Antibody Fv design against a peptidase

Target peptidase: MMKLNNGGKLPNKFKIANQEITVIIEDSLPNNDYGYFCDATNTIKLARTVKSEYEGNVSMSDEQLRNTFYHELFHVFQFYYNNEFNEIQAQVYANFMCEFIETTEEPF

Starting Fv, numbered sequentially along each chain: VH: EVQLVQSGAEVKKPGESLRISCKGSGYPFSFSFVEWVRQMPGKGLEWMGDIYPGYSKTTYSPSFQGHVTISADKSISTAYLQWSSLKASDTAMYYCARLYVGGPLGGDYWGQGTLVTVSS VL: DIVMTQTPLSLPVTPGEPASISCKSSQSLLFSLLNKNALTWYLQKPGQSPQLLIYWGSIRASGVPDRFSGSGSGTDFTLKISRVEAEDVGVYYCQNLYDPHLTFGQGTKLEIK

Predicted structure:
Amino acid sequence: MMKLNNGGKLPNKFKIANQEITVIIEDSLPNNDYGYFCDATNTIKLARTVKSEYEGNVSMSDEQLRNTFYHELFHVFQFYYNNEFNEIQAQVYANFMCEFIETTEEPF
Amino acid sequence: EVQLVQSGAEVKKPGESLRISCKGSGYPFSFSFVEWVRQMPGKGLEWMGDIYPGYSKTTYSPSFQGHVTISADKSISTAYLQWSSLKASDTAMYYCARLYVGGPLGGDYWGQGTLVTVSS
Amino acid sequence: DIVMTQTPLSLPVTPGEPASISCKSSQSLLFSLLNKNALTWYLQKPGQSPQLLIYWGSIRASGVPDRFSGSGSGTDFTLKISRVEAEDVGVYYCQNLYDPHLTFGQGTKLEIK
């Protein structure tokens, strides 16, 4: 488990469809990307920093890291279900999962 | 306030190259899709494609695949639409829009449009 | 690609009367995980850029008067204007946001007769 600054957590690995998926946070990613899923290595990578128009490197917030993780997690689902990627659906899923997590009360 | 400001009108000849721009401000540019939409004179809206700058992901309409290039420069919050070789049939108004994905879904802010005239 | 078919293509309306515009998709637009339809309506007034009216099939965008309403599900969607006003003149478009190719309908031109 990787801890976020606000006490939230992201997995560092998990299984989907009997496949082990690894999650890595790196300082930055190629093409200044927020994140990506590499199906050849079953790896989700998330960027700690990105460049902005007026600032050098900008640190991604915990909320952004979580949002990016769920975006890439949905690509894992798409890959293992039907191998068709859809960026809008992935972002809808990410926003839905973040809202769910932010509004979920503790389990009974 | 959210704004999308497009580059000015262009008059070109067939076979020439062209790149038009769409600069976003007032929102985190890399967190929203930018879509490009063509409107030929007197015709409806045609979706050309979109880019999600945060993931460097671009999707094209089959009608425009291979004819145009959609790109973005996140460092200056700008999306681009580019032709390597214009055709007379490219004469149209071109809009960019922020394609918001969240509570709202769709083009919630639109640029003013860029008129491209390709005349022989 | 998902084909979006609007009817009618031209809609002359007497001021103060209702108007109804149909948009049909060739495939379902339902995001099953959200139980919401990825269908958005726009209005393009004469000489203007398009503006967002209705998203998720039925939710009015900020500042849109309550005389506009959207309904439908799956493949069949309807935009209604309860009382048409002169400022409602323009072309109405639906857009599919389900498929990676985000196709528009052909447009419905609303005119005051």

Nothing here is measured in the lab: every structure and every outcome is a computed prediction.

1. VH Y55G+S56P changes two neighbours in CDR-H2. In the parent, VH Y55 rests against target Y34, G35, T68 and H71, while VH S56 hydrogen bonds to target D33 and the N31 backbone. The variant is one to drop, predicted to bind worse. No reliable pose emerges, but glycine removes the ring and proline removes the hydroxyl while constraining the loop, so either could be responsible.

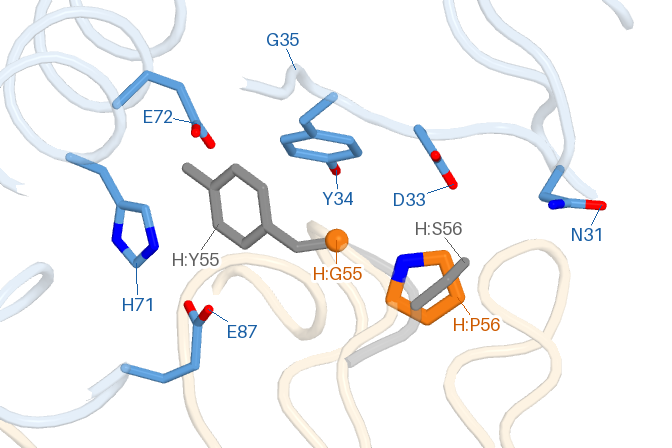
VH Y55G+S56P near target N31, D33, Y34 and H71, with old side chains gray, new ones orange and target residues blue. These views use one predicted model apiece and draw its polar contacts as dashes; the description keeps to bonds found in a majority of the models.

2. VH G54N + VL Y98F alters two residues that hydrogen bond through their backbones, VH G54 to the target Y34 backbone and VL Y98 to target N86 and Q89. Predicted engagement with the target fades. The variant's placement is uncertain. Glycine may allow a close approach between backbones that asparagine obstructs, though the VL swap is not separately tested.

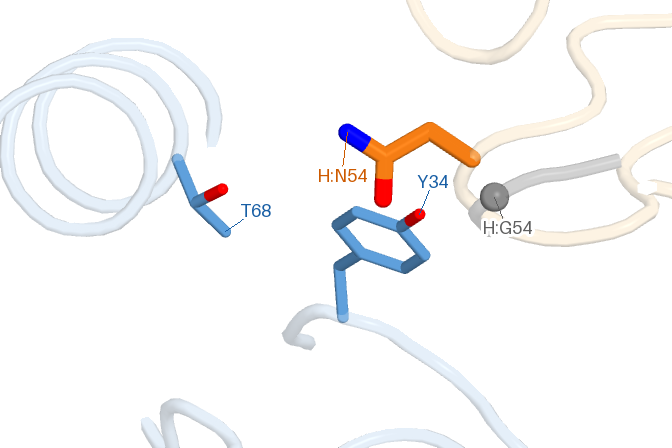
VH G54N beside target Y34 and T68.

3. VH G54D+S56P replaces the glycine that pairs with target Y34 and the serine that bonds to target N31 and D33. Owing to these swaps, the modelled complex weakens. Its contacts cannot be read with confidence. Aspartate brings bulk and negative charge near target D33, and proline may distort the same turn.

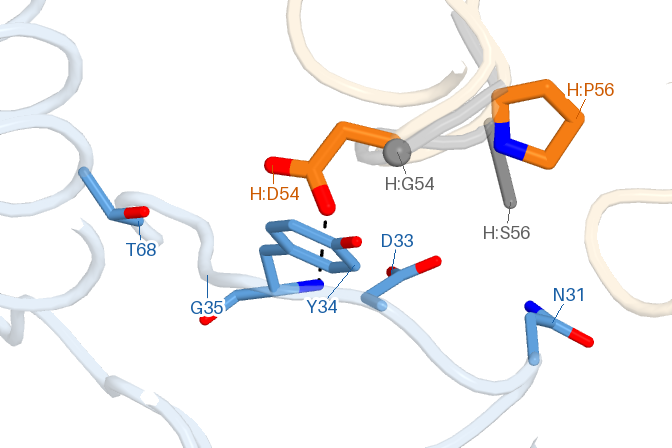
VH G54D+S56P with target N31, D33, Y34 and G35.

4. VH Y55H + VL L34R changes the ring lying against target Y34, G35, T68 and H71, and a CDR-L1 leucine touching target V92 and F96. Predicted recognition of the target is poorer, with no dependable binding geometry. Arginine plausibly suits that hydrophobic patch badly, and the smaller, more polar histidine may add to the cost.

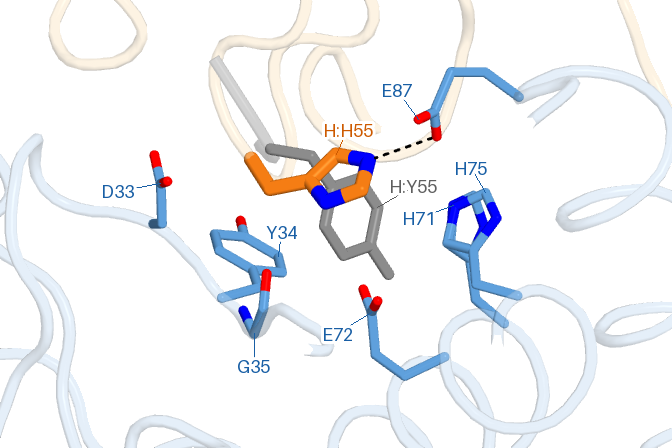
VH Y55H among target Y34, G35, H71 and E72.

5. VH F33Y + VL F31M swaps two phenylalanines, one in CDR-H1 contacting target E87 and I88, the other in CDR-L1 contacting target Q89 and V92. Incorporating the pair is expected to reduce affinity. The Fv finds no convincing position. An added hydroxyl could crowd target I88, or flexible methionine could cover the helix less well than a flat ring.

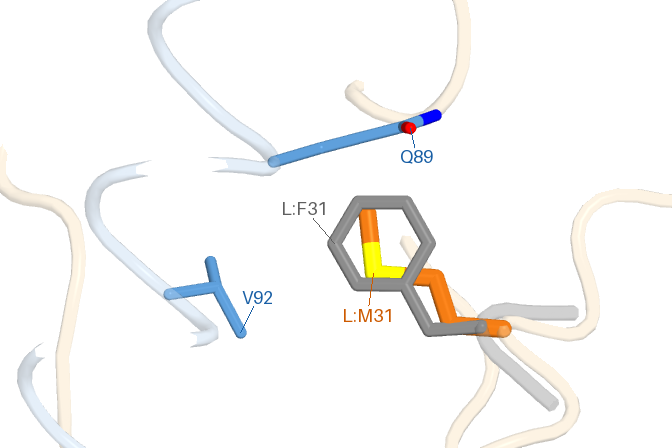
VL F31M, overlaid on the parent's pose, with target Q89 and V92.

6. VL F31L+D99E replaces the ring on target Q89 and V92, along with a CDR-L3 aspartate that only grazes target N86. This variant is a drop, with weaker predicted binding. New contacts are unresolved. Both aliphatic replacements of VL F31 accompany losses, which suggests a preference for a ring, although neither is made alone.

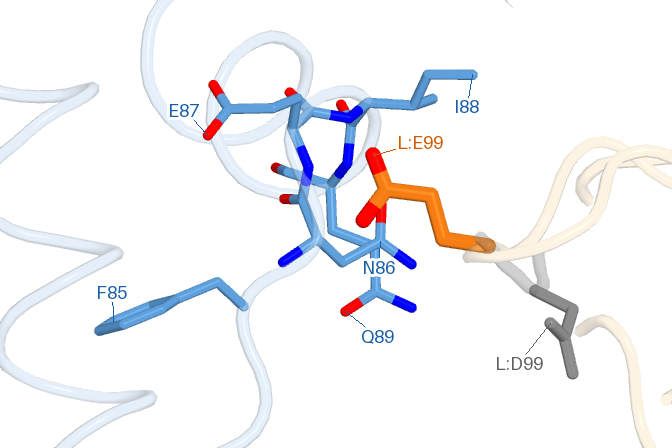
VL D99E, overlaid on the parent's pose, near target F85, N86 and Q89.

7. VH Y55N + VL L33F shrinks the tyrosine against target Y34, G35, T68 and H71, and enlarges a leucine that brushes target F74 and Y93. Predicted engagement remains about steady, and the parent is retained. VH N55 makes only glancing contacts, while VL F33 settles against target F74 and VL F31 gains target I88. Hydrogen bonds from VH S56 and K74 to the target N31 and N32 backbones disappear, as does VL L34's contact with target F96. Gains in VL may offset losses in VH, and the tyrosine appears replaceable in this setting.

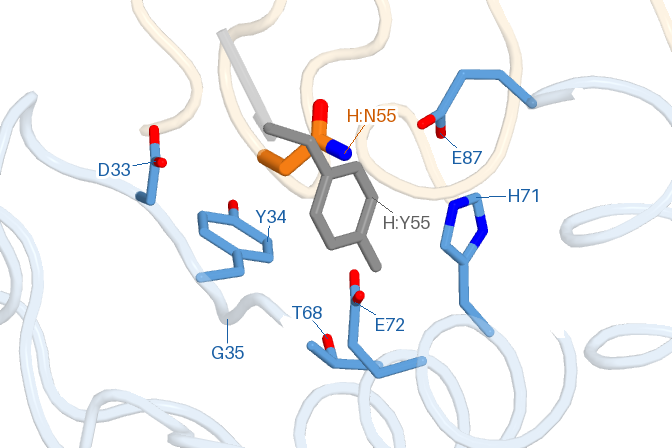
VH Y55N with target D33, Y34, G35, H71, E72 and E87.

8. VH S56E+V101G changes the serine bonded to target N31 and D33, and a CDR-H3 valine that sits among target I88, Q91 and V92 with its backbone bonded to target N95. With these swaps, the computed complex weakens, and no clear pose remains. Glycine probably gives up useful packing on the helix, while glutamate may be repelled by target D33.

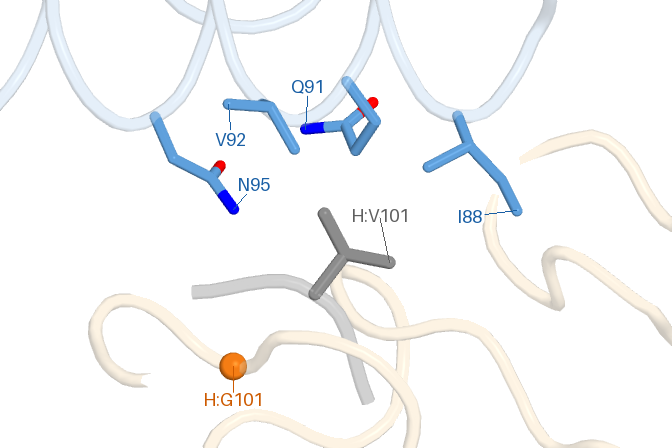
VH V101G facing target I88, Q91, V92 and N95.

9. VL L97D+P100N alters two CDR-L3 residues with marginal contacts, the leucine near target I88 and the proline near target F85 and N86. Recognition is predicted to be poorer. The new arrangement is uncertain, and such light original contacts do not explain the loss. A charge in place of leucine might unsettle the loop itself.

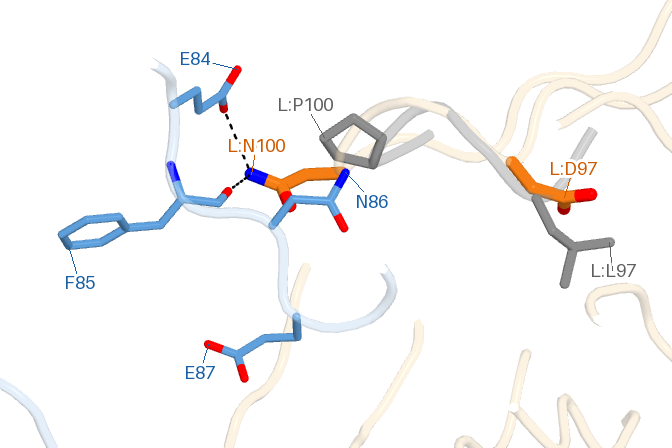
VL L97D+P100N near target E84, F85, N86 and E87.

10. VH G54W+Y55N replaces the glycine paired with the target Y34 backbone and the adjacent tyrosine, which covers target Y34, G35, T68 and H71. Incorporating both lowers predicted affinity. The Fv cannot be placed reliably. Since VH Y55N is tolerated in variant 7, albeit with a different partner, crowding by tryptophan is the likelier cause.

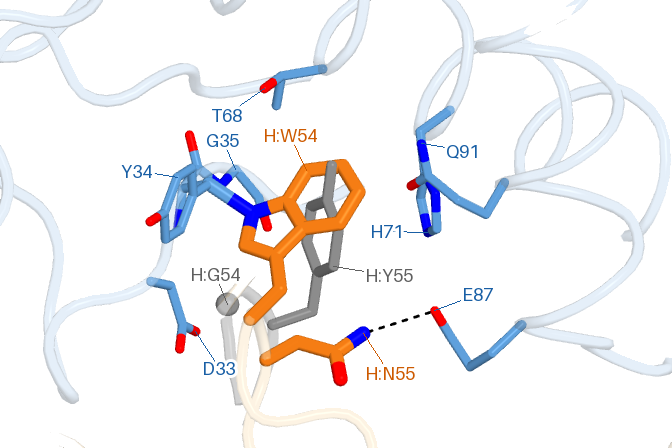
VH G54W+Y55N beside target Y34, G35, T68 and H71.

11. VH F33I+Y55I puts isoleucine in place of two rings, one touching target E87 and I88, the other target Y34, G35, T68 and H71. The variant is a drop, expected to bind worse. No trustworthy pose is available. Isoleucine is hydrophobic but shorter and branched near the backbone, so shape and reach may matter at one or both sites.

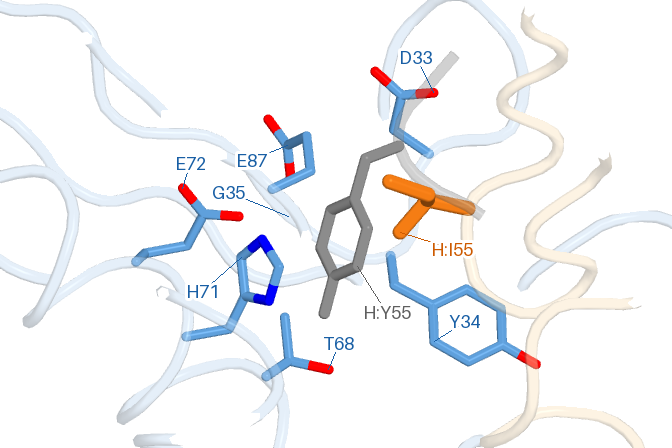
VH Y55I with target Y34, G35, T68 and H71.

12. VH K57R + VL P100S changes a CDR-H2 lysine lying against target E87 and the proline skimming target F85 and N86. Predicted engagement intensifies greatly, and this variant becomes the parent. VH R57 keeps the packing, forms salt bridges with target E72 and E87, and hydrogen bonds to target H75. VL S100 bonds to target E84. Elsewhere, framework residue VH K74 gains a salt bridge with target D33, while VH S56 loses its bond to the target N31 backbone. Arginine's broad guanidinium group can serve several partners at once and probably suits this acidic site, but the serine may share the credit.

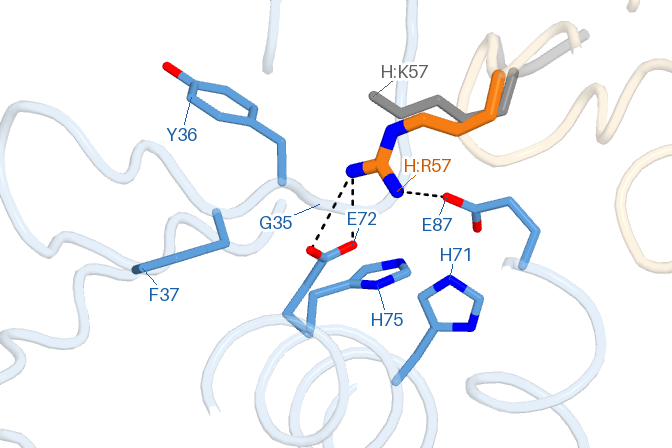
VH K57R among target G35, H71, E72, H75 and E87.

13. VH V101R + VL L97D puts charges at the valine that meets target I88, Q91, V92 and N95, and at the leucine on the edge of target I88. Owing to the pair, the modelled complex weakens sharply. It has no well-defined pose. Arginine may be too long and polar for the valine's site, though VL L97D also appears in an earlier loss and could contribute.

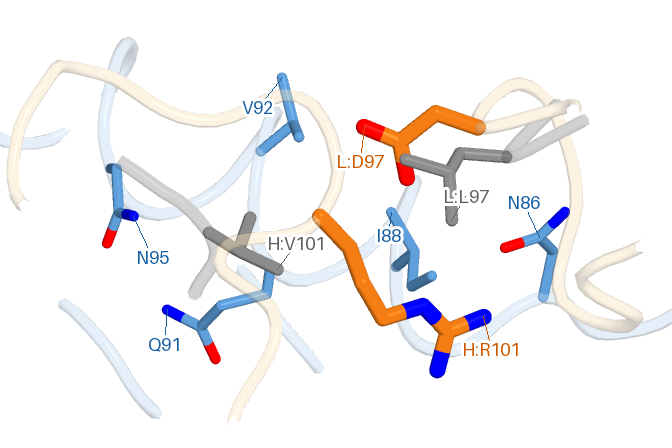
VH V101R + VL L97D, overlaid on the parent's pose, with target I88, Q91, V92 and N95.

14. VL K36I+Y98L swaps a CDR-L1 lysine with no consistent target contact and the tyrosine whose backbone bonds to target N86 and Q89. Predicted recognition is better, and both swaps pass into the parent. VL L98 keeps the same backbone bonds, so they need no aromatic ring, and VL I36 still makes no lasting contact. The contacts leave the gain unexplained.

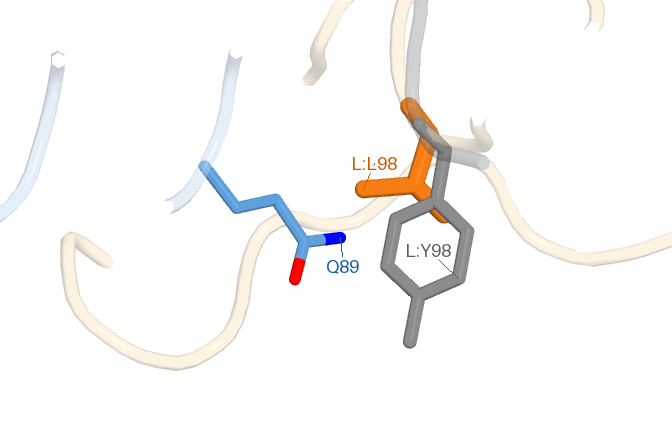
VL Y98L next to target Q89.

15. VH Y55N+V101S puts small polar residues at the tyrosine on target Y34, G35, T68 and H71, and at the valine on target I88, Q91 and V92. Incorporating them is predicted to reduce affinity greatly. VH N55 meets target Y36 and hydrogen bonds to target E72 and E87. VH S101 keeps target Q91 and the backbone bond to N95, but loses I88 and V92. VH F33, Y52 and R57 gain some packing, while VH R57 and K74 lose bonds to the target G35 and N32 backbones. The new polar contacts apparently cannot repay the lost hydrophobic ones. Variant 7 points suspicion toward VH V101S, although its parent and partner swap differ.

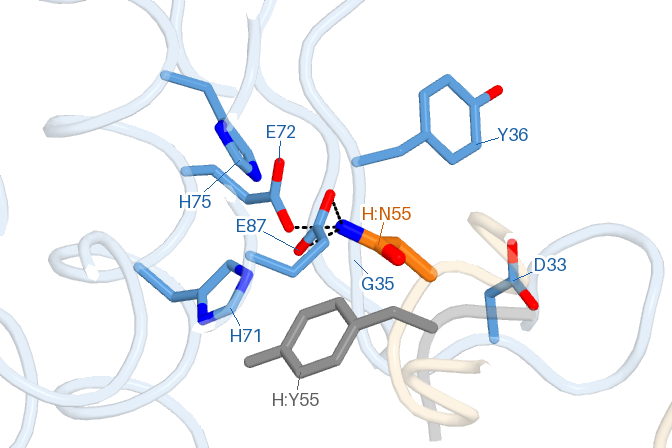
VH Y55N with target Y36, E72 and E87.

16. VL S32Q+D99S changes a CDR-L1 serine lacking any stable target contact and the aspartate that lightly touches target N86. The variant is a keeper, predicted to bind better, and becomes the parent. VL Q32 still has no regular partner and VL S99 only grazes target N86, so contacts do not account for the gain. Removing a negative charge near the stretch bearing target E84 and E87 is one possible reason.

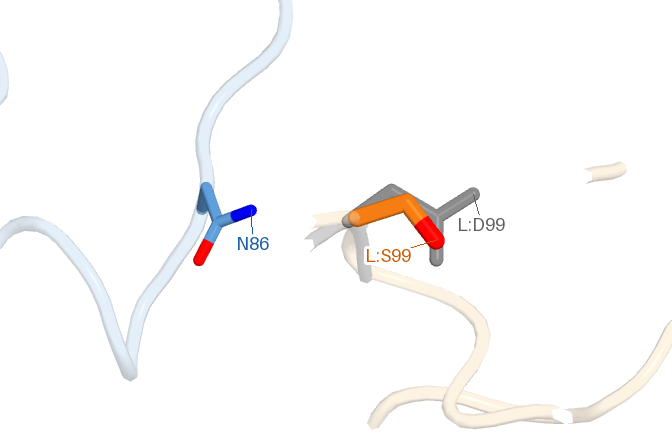
VL D99S beside target N86.

17. VH L99Y + VL L102F turns two leucines, in CDR-H3 and CDR-L3, into aromatics. Both press against target I88 in the parent. Predicted engagement fades sharply. Both rings still touch target I88, and VH L105 joins them, while VH S30 gains target Y34 and VL L33 gains target V92. However, VH F31 loses target N67 and Q91, and VH K74 loses its bond to the target N32 backbone. Extra bulk around target I88 probably shifts the Fv at the expense of its fit elsewhere.

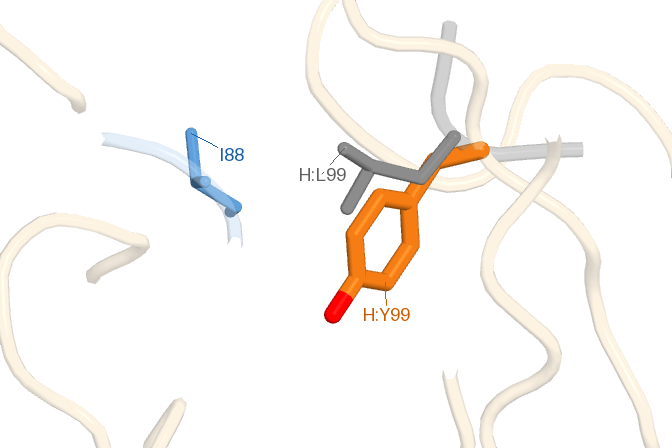
VH L99Y against target I88.

The best design is variant 16, which carries VH K57R and VL S32Q+K36I+Y98L+D99S+P100S. It is predicted to bind far better than the start, with moderate confidence in its modelled interface.

Final Fv: VH: EVQLVQSGAEVKKPGESLRISCKGSGYPFSFSFVEWVRQMPGKGLEWMGDIYPGYSRTTYSPSFQGHVTISADKSISTAYLQWSSLKASDTAMYYCARLYVGGPLGGDYWGQGTLVTVSS VL: DIVMTQTPLSLPVTPGEPASISCKSSQSLLFQLLNINALTWYLQKPGQSPQLLIYWGSIRASGVPDRFSGSGSGTDFTLKISRVEAEDVGVYYCQNLLSSHLTFGQGTKLEIK

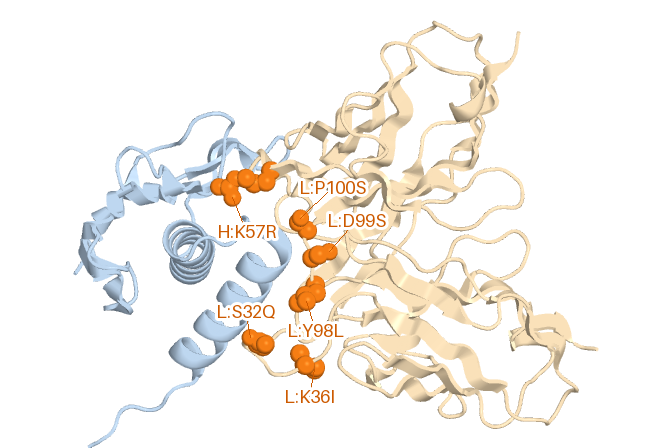
The final complex, with the target pale blue, the binder pale orange and side chains that differ from the start as orange spheres.

The predictions favor a binder that combines snug hydrophobic packing on the target helix from I88 to F96 with positive charge toward the nearby acidic residues. Every variant contains two swaps, so preferences at single positions remain inferences.

On the helix, VH F33, L99 and V101 and VL L102 surround target I88. VL F31 and W56 cover target V92, while VL L33 and L34 reach target Y93 and F96. The favored side chains are leucine at VH 99 and VL 102, valine at VH 101, and phenylalanine at VH 33 and VL 31.

In CDR-H2, the predictions favor arginine at VH 57 for target E72, H75 and E87, glycine at VH 54 for backbone pairing with target Y34, and serine at VH 56 for target D33, supported by VH K74. Tyrosine is the safest choice at VH 55, though asparagine is tolerated in one pairing. VH F31 and Y52 also carry contacts but are untested. In CDR-L3, leucine suffices for the backbone bonds at VL 98, and serines at VL 99 and 100 accompany gains.

The predictions disfavor a side chain at VH 54, proline or glutamate at VH 56, and enlarging both leucines that pack around target I88. They also argue against shrinking VH V101 or placing charges at VH 101, VL 34 and VL 97.